Designing an antibody against an archaeal four-helix bundle

The target is a four-helix bundle protein from a Candidatus Bathyarchaeota archaeon. The site combines hydrophobic and polar side chains on its helices with a short strand and neighbouring loops.

Target sequence: MKESEILIKAFKLEAQRKPYERIFIGFKTYTYKEFASLLDNHQKLDKETKKLIQSFLNQALKMFRENEEFRNRMKMLAGVK

Starting antibody Fv: VH: QVQLVQSGAEVKKPGSSVKVSCKASGGTLSVDLYSWVRQAPGQGLEWMGWIFPDLDATNYAQKFQGRVIITADESSNTAYMELNSLKSEDTAVYYCAKHEPIPYDDSPFIFLYVIDIWGQGTMVTVSS VL: DIVLTQTPLSLPVSLGDQASISCRSSQSVVYGDGNLFLHWYLQKPGQSPKLLIYKVSNRASGVPDRFSGSGSGTDFTLKISRVEAEDLGVYFCSQDDLSLRLTFGAGTKLELK

In silico complex, binder last:
Amino acid sequence: MKESEILIKAFKLEAQRKPYERIFIGFKTYTYKEFASLLDNHQKLDKETKKLIQSFLNQALKMFRENEEFRNRMKMLAGVK
Amino acid sequence: QVQLVQSGAEVKKPGSSVKVSCKASGGTLSVDLYSWVRQAPGQGLEWMGWIFPDLDATNYAQKFQGRVIITADESSNTAYMELNSLKSEDTAVYYCAKHEPIPYDDSPFIFLYVIDIWGQGTMVTVSS
Amino acid sequence: DIVLTQTPLSLPVSLGDQASISCRSSQSVVYGDGNLFLHWYLQKPGQSPKLLIYKVSNRASGVPDRFSGSGSGTDFTLKISRVEAEDLGVYFCSQDDLSLRLTFGAGTKLELK
């Protein structure tokens, strides 16, 4: 499973557990449920929202690669060994 | 580790402009949040603004709004700060600084953007 | 536009003393899900600042446990249980949140008597 797929799966599963917790990306805030919906429908999104999603993924991927604790936690949340 | 290497010291006349560069090595500029912070001799730290290259977004402190331009060039992995209409009170060391995303323990997808890595500073002297 | 007020501006100490530095914000430094985004930096002479404490009370990597941060609402404190020579320098508090504006306190110079 690709790193980005692990991160997206971990986020979506966490969004099921905590749907009203908030995520902050630059100027914007979303509930986990709202952001999970954006991830599923990204082709229909405007240019600004696509940038926010890509920025979130880029930052999460950097953290996944550089931080062993974060990486292990994301793998656990996604059910990957 | 990411290192931030800034351009050399500059001496400028009042009314001119200065453009300070900040090259990131050991990492990719586009994925990080960068601030510019200055320090006048014997004074404290003064935040000037930040750039979030992935979002093509900037924010400037009100004091510098209209005089500062912060940009990034992803191809050269370099951020820039340009300060226009220089005055003697703009004499300072100018730092670029990288924010480090720190995951929040209870909400692993919330990142705190805390300044962690500082460039070496660039002395800009404004005198007639 | 949050103003951070540090006291004292100068703190003379002897090595081994306990030291306490105060930072007061003009507004509550709470953002997002209610977390406080107040940080502390140490700038040693001739050096760039370095992160010491983030989010009120969390020590940055490599920071000794003689440093502790505390506080809530608008009042925050940095304590050093036993001052060592390497602790001398200027301490800055800052607020660094997702509201897109950062501010620093004026600094507290920790220096030998």
């Amino acid at each position: 499973m690709k790193e980005s797929e692990i991160l997206i799966k971990a986020f979506k599963l966490e969004a099921q557990r905590k749907p009203y917790e908030r995520i902050f990306i630059g100027f914007k805030t979303y509930t986990y449920k709202e952001f999970a919906s954006l991830l599923d429908n990204h082709q229909k999104l405007d240019k600004e929202t696509k940038k926010l999603i890509q920025s979130f993924l880029n930052q999460a991927l950097k953290m996944f690669r550089e931080n062993e604790e974060f990486r292990n936690r994301m793998k656990m949340l996604a059910g990957v060994k | 580790q990411v290192q931030l290497v800034q351009s050399g010291a500059e001496v400028k006349k009042p009314g001119s402009s200065v453009k300070v560069s900040c090259k990131a090595s050991g990492g990719t500029l586009s994925v990080d949040l960068y601030s510019w912070v200055r320090q006048a001799p014997g004074q404290g730290l003064e935040w000037m603004g930040w750039i979030f290259p992935d979002l093509d977004a900037t924010n400037y402190a009100q004091k510098f709004q209209g005089r500062v331009i912060i940009t990034a060039d992803e191809s050269s992995n370099t951020a820039y700060m340009e300060l226009n209409s220089l005055k003697s009170e703009d004499t300072a060391v100018y730092y670029c600084a990288k924010h480090e995303p720190i995951p929040y323990d209870d909400s692993p997808f919330i990142f705190l953007y805390v300044i962690d890595i500082w460039g070496q500073g660039t002395m800009v002297t404004v005198s007639s | 536009d949050i103003v951070l007020t540090q006291t004292p501006l100068s703190l003379p100490v002897s090595l081994g003393d306990q030291a306490s530095i105060s930072c007061r914000s003009s507004q509550s430094v709470v953002y997002g899900d209610g977390n406080l985004f107040l940080h502390w930096y140490l700038q040693k002479p001739g050096q760039s600042p370095k992160l010491l404490i983030y989010k009120v009370s969390n020590r940055a990597s490599g920071v000794p446990d003689r440093f502790s941060g505390s506080g809530s609402g608008t009042d925050f404190t940095l304590k050093i249980s036993r001052v060592e020579a390497e602790d001398l320098g200027v301490y800055f508090c800052s607020q660094d949140d997702l509201s897109l504006r950062l501010t620093f306190g004026a600094g507290t110079k920790l220096e030998l008597k």

All structures and outcomes here are computed, and none is measured. Numbering runs sequentially along each chain. Each variant is compared with the best design so far, called the parent, and its replacements carry forward only if it improves on that parent.

The first variant combines heavy-chain p.Pro108Ala and p.Phe109Tyr with light-chain p.Tyr31Asp, and is predicted to bind worse. In the parent, the proline rests on target Arg73 and Met74, the phenylalanine on Ala10, Phe11, Glu14, Phe56 and Met74, and the tyrosine on Phe24. A hydroxyl may not suit the phenylalanine's largely nonpolar surroundings, but the variant cannot be placed reliably.

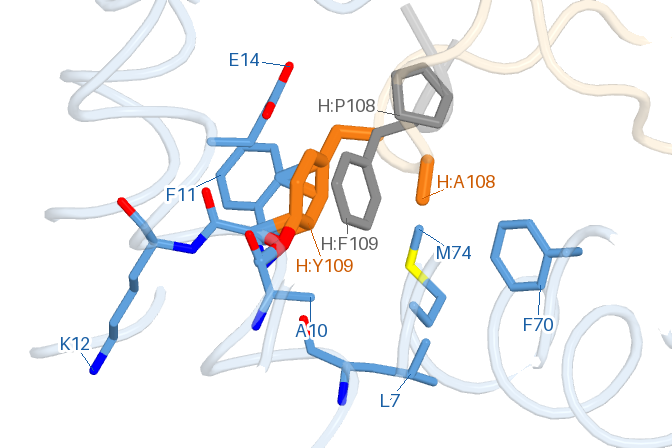
Heavy-chain p.Phe109Tyr and p.Pro108Ala near target Phe11 and Met74, with old side chains gray, new ones orange and target residues blue. Dashes in these pictures mark polar contacts in a single prediction; the text counts only contacts that most of the models share.

With heavy-chain p.Asn59Pro and light-chain p.Tyr31Asn, the antibody is predicted to bind better and becomes the parent. Proline lies against target Phe27, where asparagine made no lasting contact, and heavy-chain Phe52 gains contact with target Gly26 and Phe27. This loop packing may outweigh the light-chain tyrosine's lost contact with target Phe24.

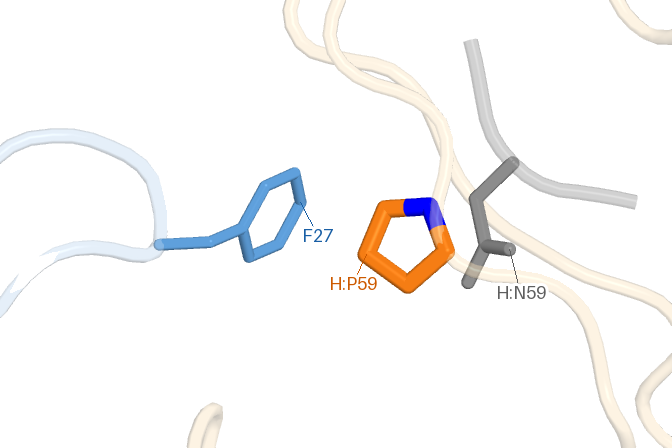
Heavy-chain p.Asn59Pro beside target Phe27.

Heavy-chain p.Pro101Asn and p.Ile102Asn make binding far less likely, by the model. The proline packed on target Met63, while the isoleucine had no regular partner. No dependable complex emerges, so neither replacement can be singled out.

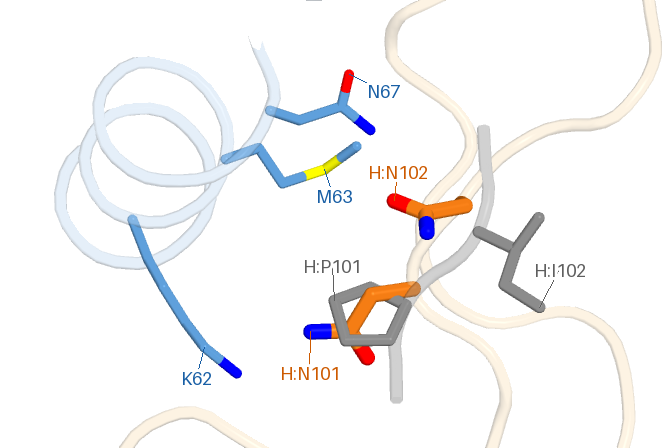
Heavy-chain p.Pro101Asn and p.Ile102Asn near target Lys62 and Met63.

A variant with heavy-chain p.Phe52Lys, p.Ala57Thr and p.Tyr113Pro is predicted to bind more weakly. Lysine gives up the ring's packing on target Gly26 and Phe27 and only grazes Ser55 and Gln59. Threonine stays on target Phe27, but proline loses the tyrosine's hydrogen bond to Gln59. Either loss could contribute.

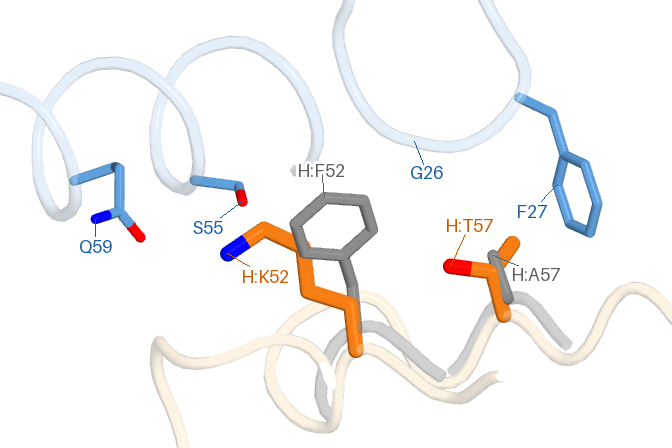
Heavy-chain p.Phe52Lys and p.Ala57Thr near target Phe27, Ser55 and Gln59.

Heavy-chain p.Asp54Glu, p.Pro59Asn and p.Ile110Ser give much worse predicted binding. The original side chains respectively hydrogen-bonded to target Ser55, leaned on Phe27 and touched Glu21. The new arrangement is uncertain, though undoing the proline's contact is one plausible cost.

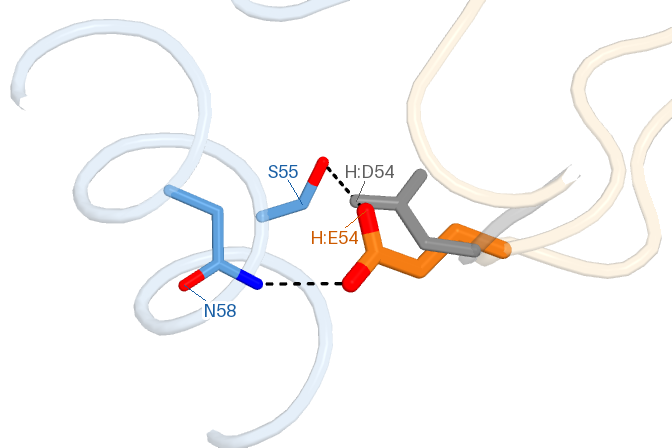
Heavy-chain p.Asp54Glu beside target Ser55 and Asn58.

After heavy-chain p.Ala57Ile and p.Pro59Trp, the model finds binding far less likely. Both compact residues sat against target Phe27. Larger ones may crowd that ring, although there is no trustworthy structure to show it.

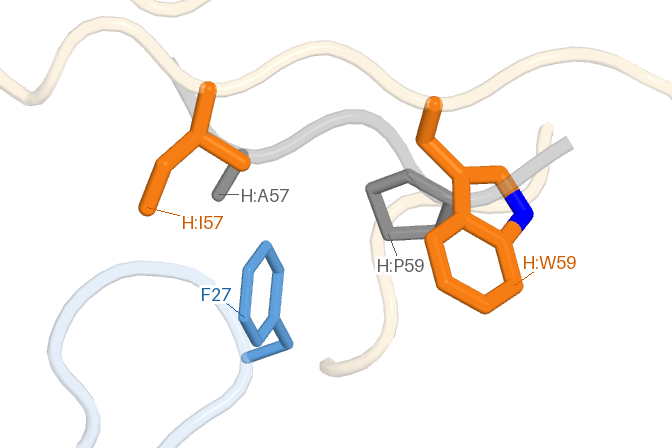
Heavy-chain p.Ala57Ile and p.Pro59Trp around target Phe27.

Heavy-chain p.Leu33Ser with p.Phe109Leu is predicted to bind much more weakly. The original leucine touched target Phe27, and the phenylalanine sat among Ala10, Phe11, Phe56 and Met74. Both replacements remove hydrophobic surface, a possible cause, but the new contacts remain unresolved.

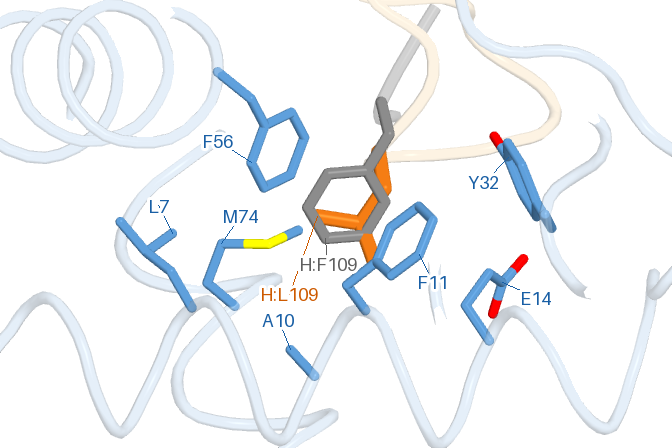
Heavy-chain p.Phe109Leu among target Ala10, Phe11, Phe56 and Met74.

Combining heavy-chain p.Asp54Ser and p.Pro108Ile with light-chain p.Ser99Pro makes predicted binding far worse. In the parent, aspartate hydrogen-bonds to target Ser55, proline fits against Arg73 and Met74, and the light-chain serine brushes Phe24. The model cannot position this variant confidently, leaving the cause open.

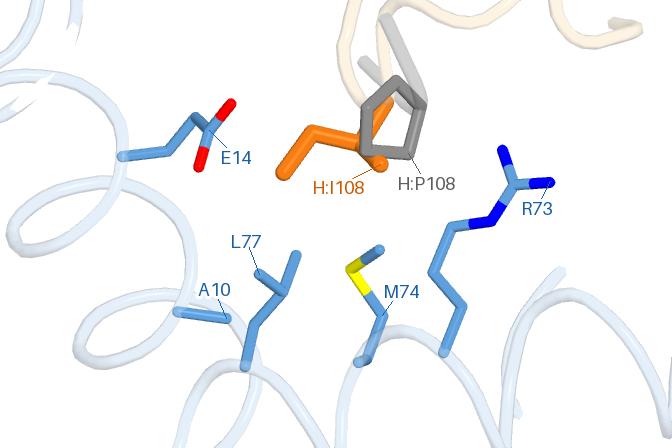
Heavy-chain p.Pro108Ile near target Arg73, Met74 and Leu77.

The variant carrying heavy-chain p.Phe52Trp and p.Pro108Ala is less likely to bind, by the model. Tryptophan meets target Gln59 instead of Gly26 and Phe27, and alanine only skims the surface around Arg73 and Met74 where proline packed. Contacts elsewhere are both gained and lost, apparently without making up the difference.

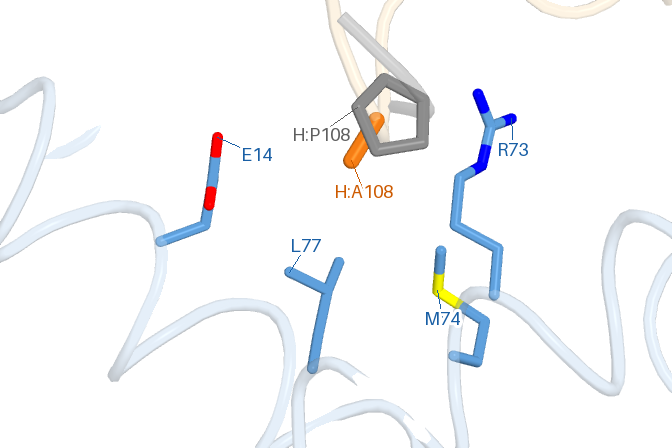
Heavy-chain p.Pro108Ala near target Arg73 and Met74.

Heavy-chain p.Phe52Ile and light-chain p.Asp33Glu weaken predicted binding greatly. Isoleucine loses the packing on target Gly26 and Phe27 and scarcely reaches Ser55 and Gln59, while heavy-chain Asp54 loses its hydrogen bond to target Ser55. Neither light-chain acid holds a contact, which suggests the heavy-chain change matters more.

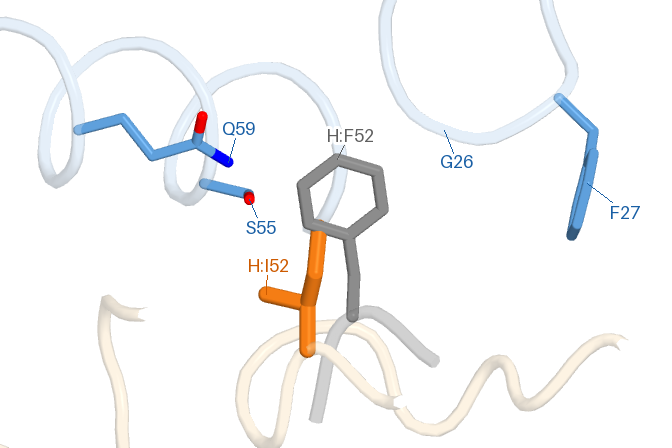
Heavy-chain p.Phe52Ile near target Gly26, Phe27, Ser55 and Gln59.

With heavy-chain p.Pro53Thr, p.Ala57Val and p.Pro59Asn, the antibody is predicted to bind far worse. In the parent's heavy chain, Ala57 and Pro59 both touch target Phe27, while Pro53 has no consistent partner. Removing two prolines may loosen the antibody loop, but the modelled complex is too uncertain to confirm this.

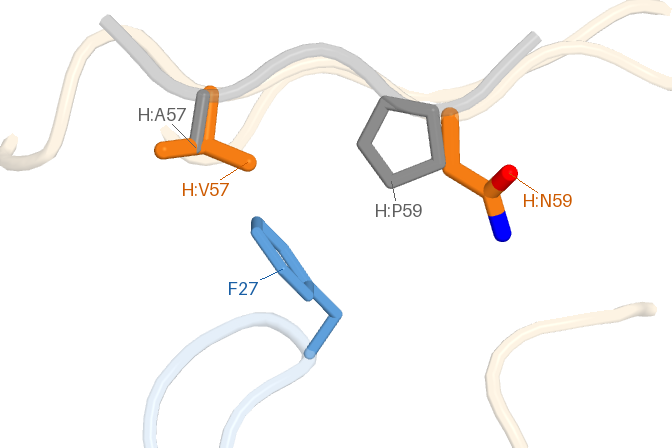
Heavy-chain p.Ala57Val and p.Pro59Asn beside target Phe27.

A variant pairing heavy-chain p.Phe52Lys with p.Asp105Tyr is predicted to bind more tightly and becomes the parent. Lysine leaves the target loop, but this time hydrogen-bonds to target Ser55 and lies along Gln59, as suits a long chain with a polar tip. Tyrosine keeps the backbone hydrogen bond to target Arg73, and heavy-chain Asp54 gains a bond to target Asn58. Since the same lysine appeared in a losing variant, its accompanying replacements evidently matter.

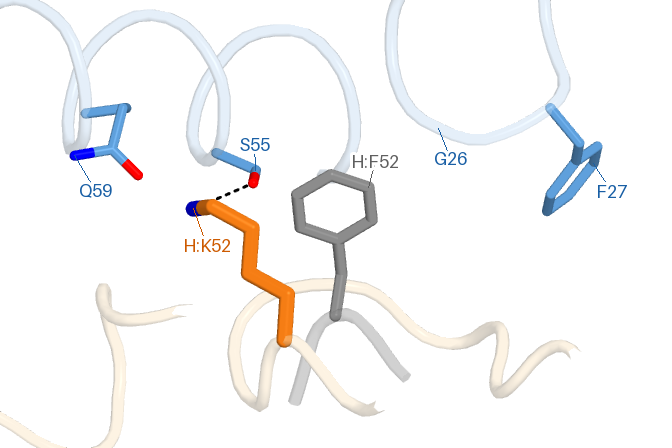
Heavy-chain p.Phe52Lys near target Gly26, Phe27, Ser55 and Gln59.

Heavy-chain p.Ala57Thr and p.Pro103Met with light-chain p.Asp96Ser make binding more likely, by the model, and all three carry forward. Proline touched target Met63 and Phe70, whereas the longer, flexible methionine spans Glu69, Phe70 and Arg73. Heavy-chain Tyr105 also settles against target Arg73. This broader packing may explain the gain, since threonine simply retains contact with target Phe27 and neither light-chain side chain engages the target steadily.

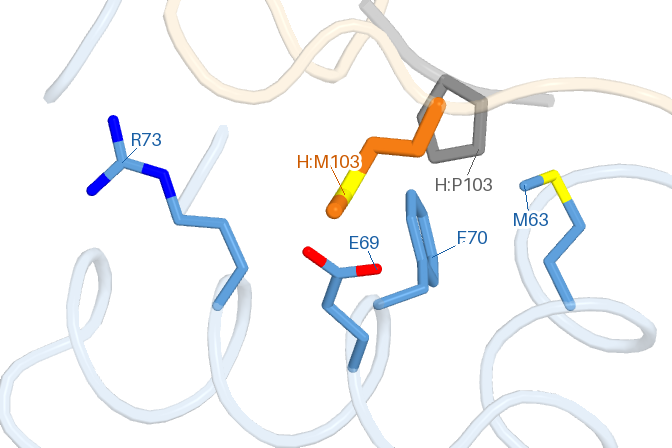
Heavy-chain p.Pro103Met near target Met63, Glu69, Phe70 and Arg73.

After heavy-chain p.Phe111Ile and light-chain p.Leu98Pro, predicted binding is much weaker. The phenylalanine reached target Phe56, Gln59, Ala60, Met63 and Phe70, but isoleucine keeps only Met63, and some heavy-chain contacts with target Arg73 disappear. The light-chain proline still meets target Phe24, so the missing aromatic ring is the likelier cause.

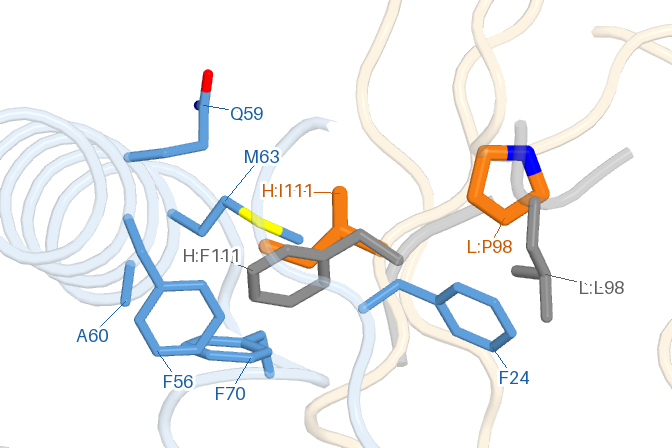
Heavy-chain p.Phe111Ile and light-chain p.Leu98Pro near target Phe24, Phe56, Met63 and Phe70.

The variant with heavy-chain p.Pro101Asn and p.Ile110Asn and light-chain p.Ser99Lys is predicted to bind better and becomes the parent. Heavy-chain Asn110 hydrogen-bonds to the backbone of target Arg22 and Phe24 and touches Ile23, where isoleucine made only glancing contacts. An amide suits exposed strand backbone because it can both donate and accept hydrogen bonds. Heavy-chain Asn101, earlier part of a losing pair, keeps the contact with target Met63 and adds a bond to Gln59. Lysine rests on target Phe27, which serine only brushed. Any of the three could contribute.

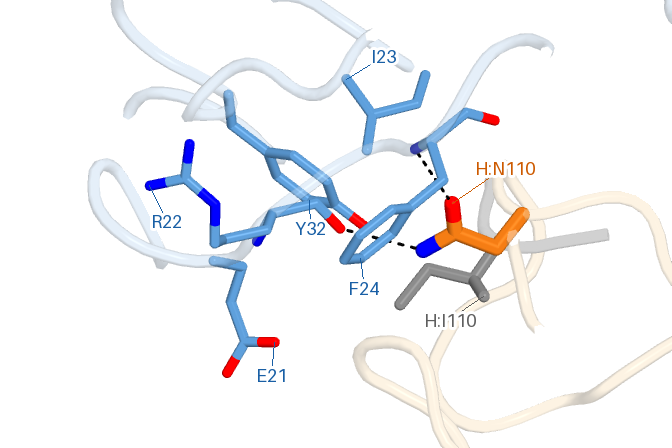
Heavy-chain p.Ile110Asn beside target Arg22, Ile23 and Phe24.

Heavy-chain p.Pro108Arg and light-chain p.Leu98Arg leave the antibody far less likely to bind, by the model. The heavy-chain arginine forms a salt bridge with target Glu21 but gives up proline's fit against Arg73 and Met74, and heavy-chain Met103 and Tyr105 also lose their packing against target Arg73. The light-chain contact with target Phe24 survives. The new charge pair seems a poor exchange for the lost packing.

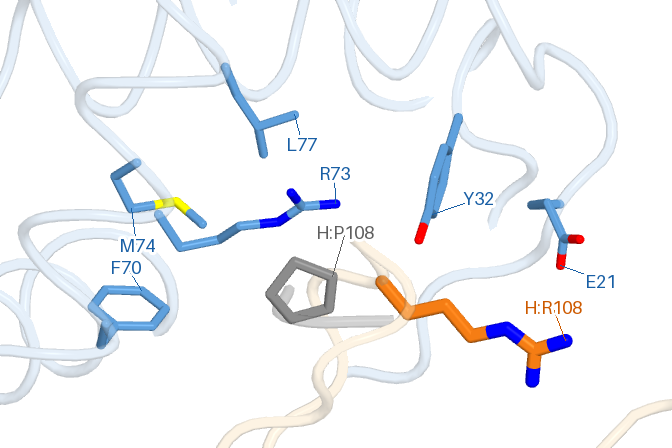
Heavy-chain p.Pro108Arg near target Glu21, Arg73 and Met74.

With heavy-chain p.Asp56Tyr, p.Thr57Asn and p.Ile102Ala, the antibody is predicted to bind more weakly. Tyrosine touches target Glu48 and Lys51 but cannot keep aspartate's salt bridge to Lys51, and asparagine loses threonine's contact with target Phe27. These losses probably matter more than the alanine, which grazes target Met63 as isoleucine did.

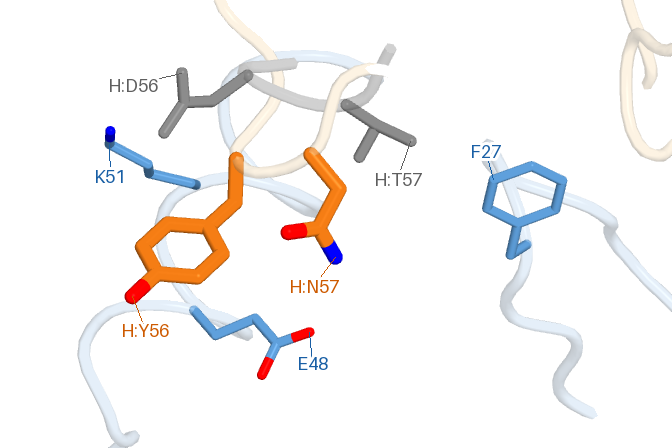
Heavy-chain p.Asp56Tyr and p.Thr57Asn near target Phe27, Glu48 and Lys51.

Heavy-chain p.Pro108Tyr and p.Phe111Val give far worse predicted binding. Tyrosine retains proline's contact with target Arg73 but not Met74. Valine hardly reaches target Gln59 and loses the ring's other partners, probably leaving the hydrophobic surface around Phe56 and Phe70 poorly covered.

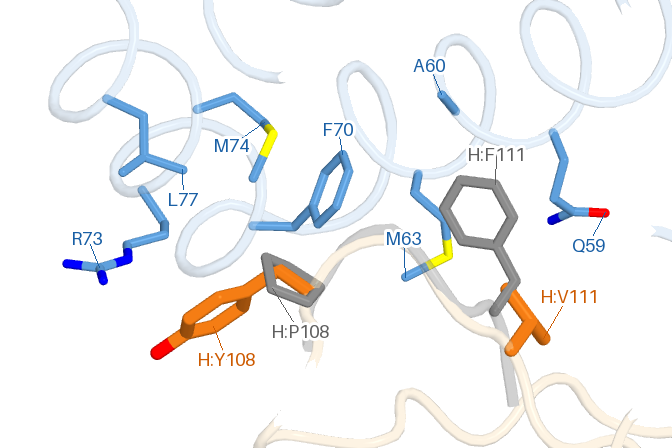
Heavy-chain p.Pro108Tyr and p.Phe111Val near target Gln59, Phe70, Arg73 and Met74.

The best design carries heavy-chain p.Phe52Lys, p.Ala57Thr, p.Asn59Pro, p.Pro101Asn, p.Pro103Met, p.Asp105Tyr and p.Ile110Asn, with light-chain p.Tyr31Asn, p.Asp96Ser and p.Ser99Lys. It is predicted to bind far better than the starting antibody, and its interface is modelled with confidence.

Final antibody Fv: VH: QVQLVQSGAEVKKPGSSVKVSCKASGGTLSVDLYSWVRQAPGQGLEWMGWIKPDLDTTPYAQKFQGRVIITADESSNTAYMELNSLKSEDTAVYYCAKHENIMYYDSPFNFLYVIDIWGQGTMVTVSS VL: DIVLTQTPLSLPVSLGDQASISCRSSQSVVNGDGNLFLHWYLQKPGQSPKLLIYKVSNRASGVPDRFSGSGSGTDFTLKISRVEAEDLGVYFCSQSDLKLRLTFGAGTKLELK

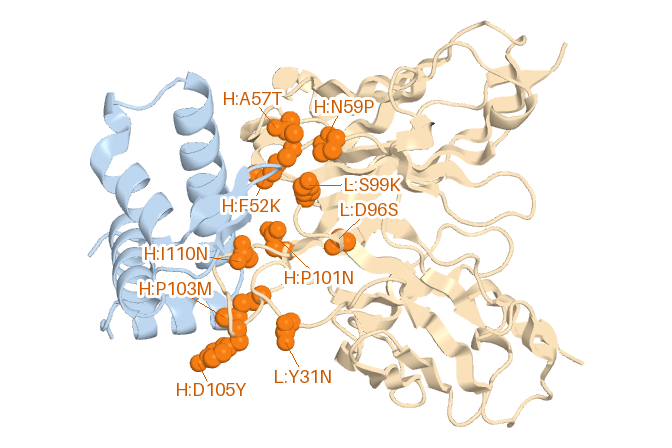
The final complex, with the target pale blue, the antibody pale orange and side chains that differ from the start as orange spheres.

Against this target, the predictions favor a hydrophobic centre on the heavy chain: Phe109 against target Phe11, Phe56 and Met74, Phe111 against target Phe56, Met63 and Phe70, and Pro108 against target Arg73 and Met74. Heavy-chain Met103 extends this packing, while compact Thr57 and Pro59 meet target Phe27 and light-chain Leu98 covers target Phe24.

Around that centre they favor matched polar groups: heavy-chain Lys52, Asp54, Asn101 and Tyr113 for the target's Ser55, Asn58 and Gln59 patch, heavy-chain Asp56 for target Lys51, and heavy-chain Asn110 for the strand backbone. They argue against shrinking either central phenylalanine, replacing heavy-chain Pro108 or Pro59, and crowding target Phe27. Because every variant combines replacements, each preference at a single position remains an inference.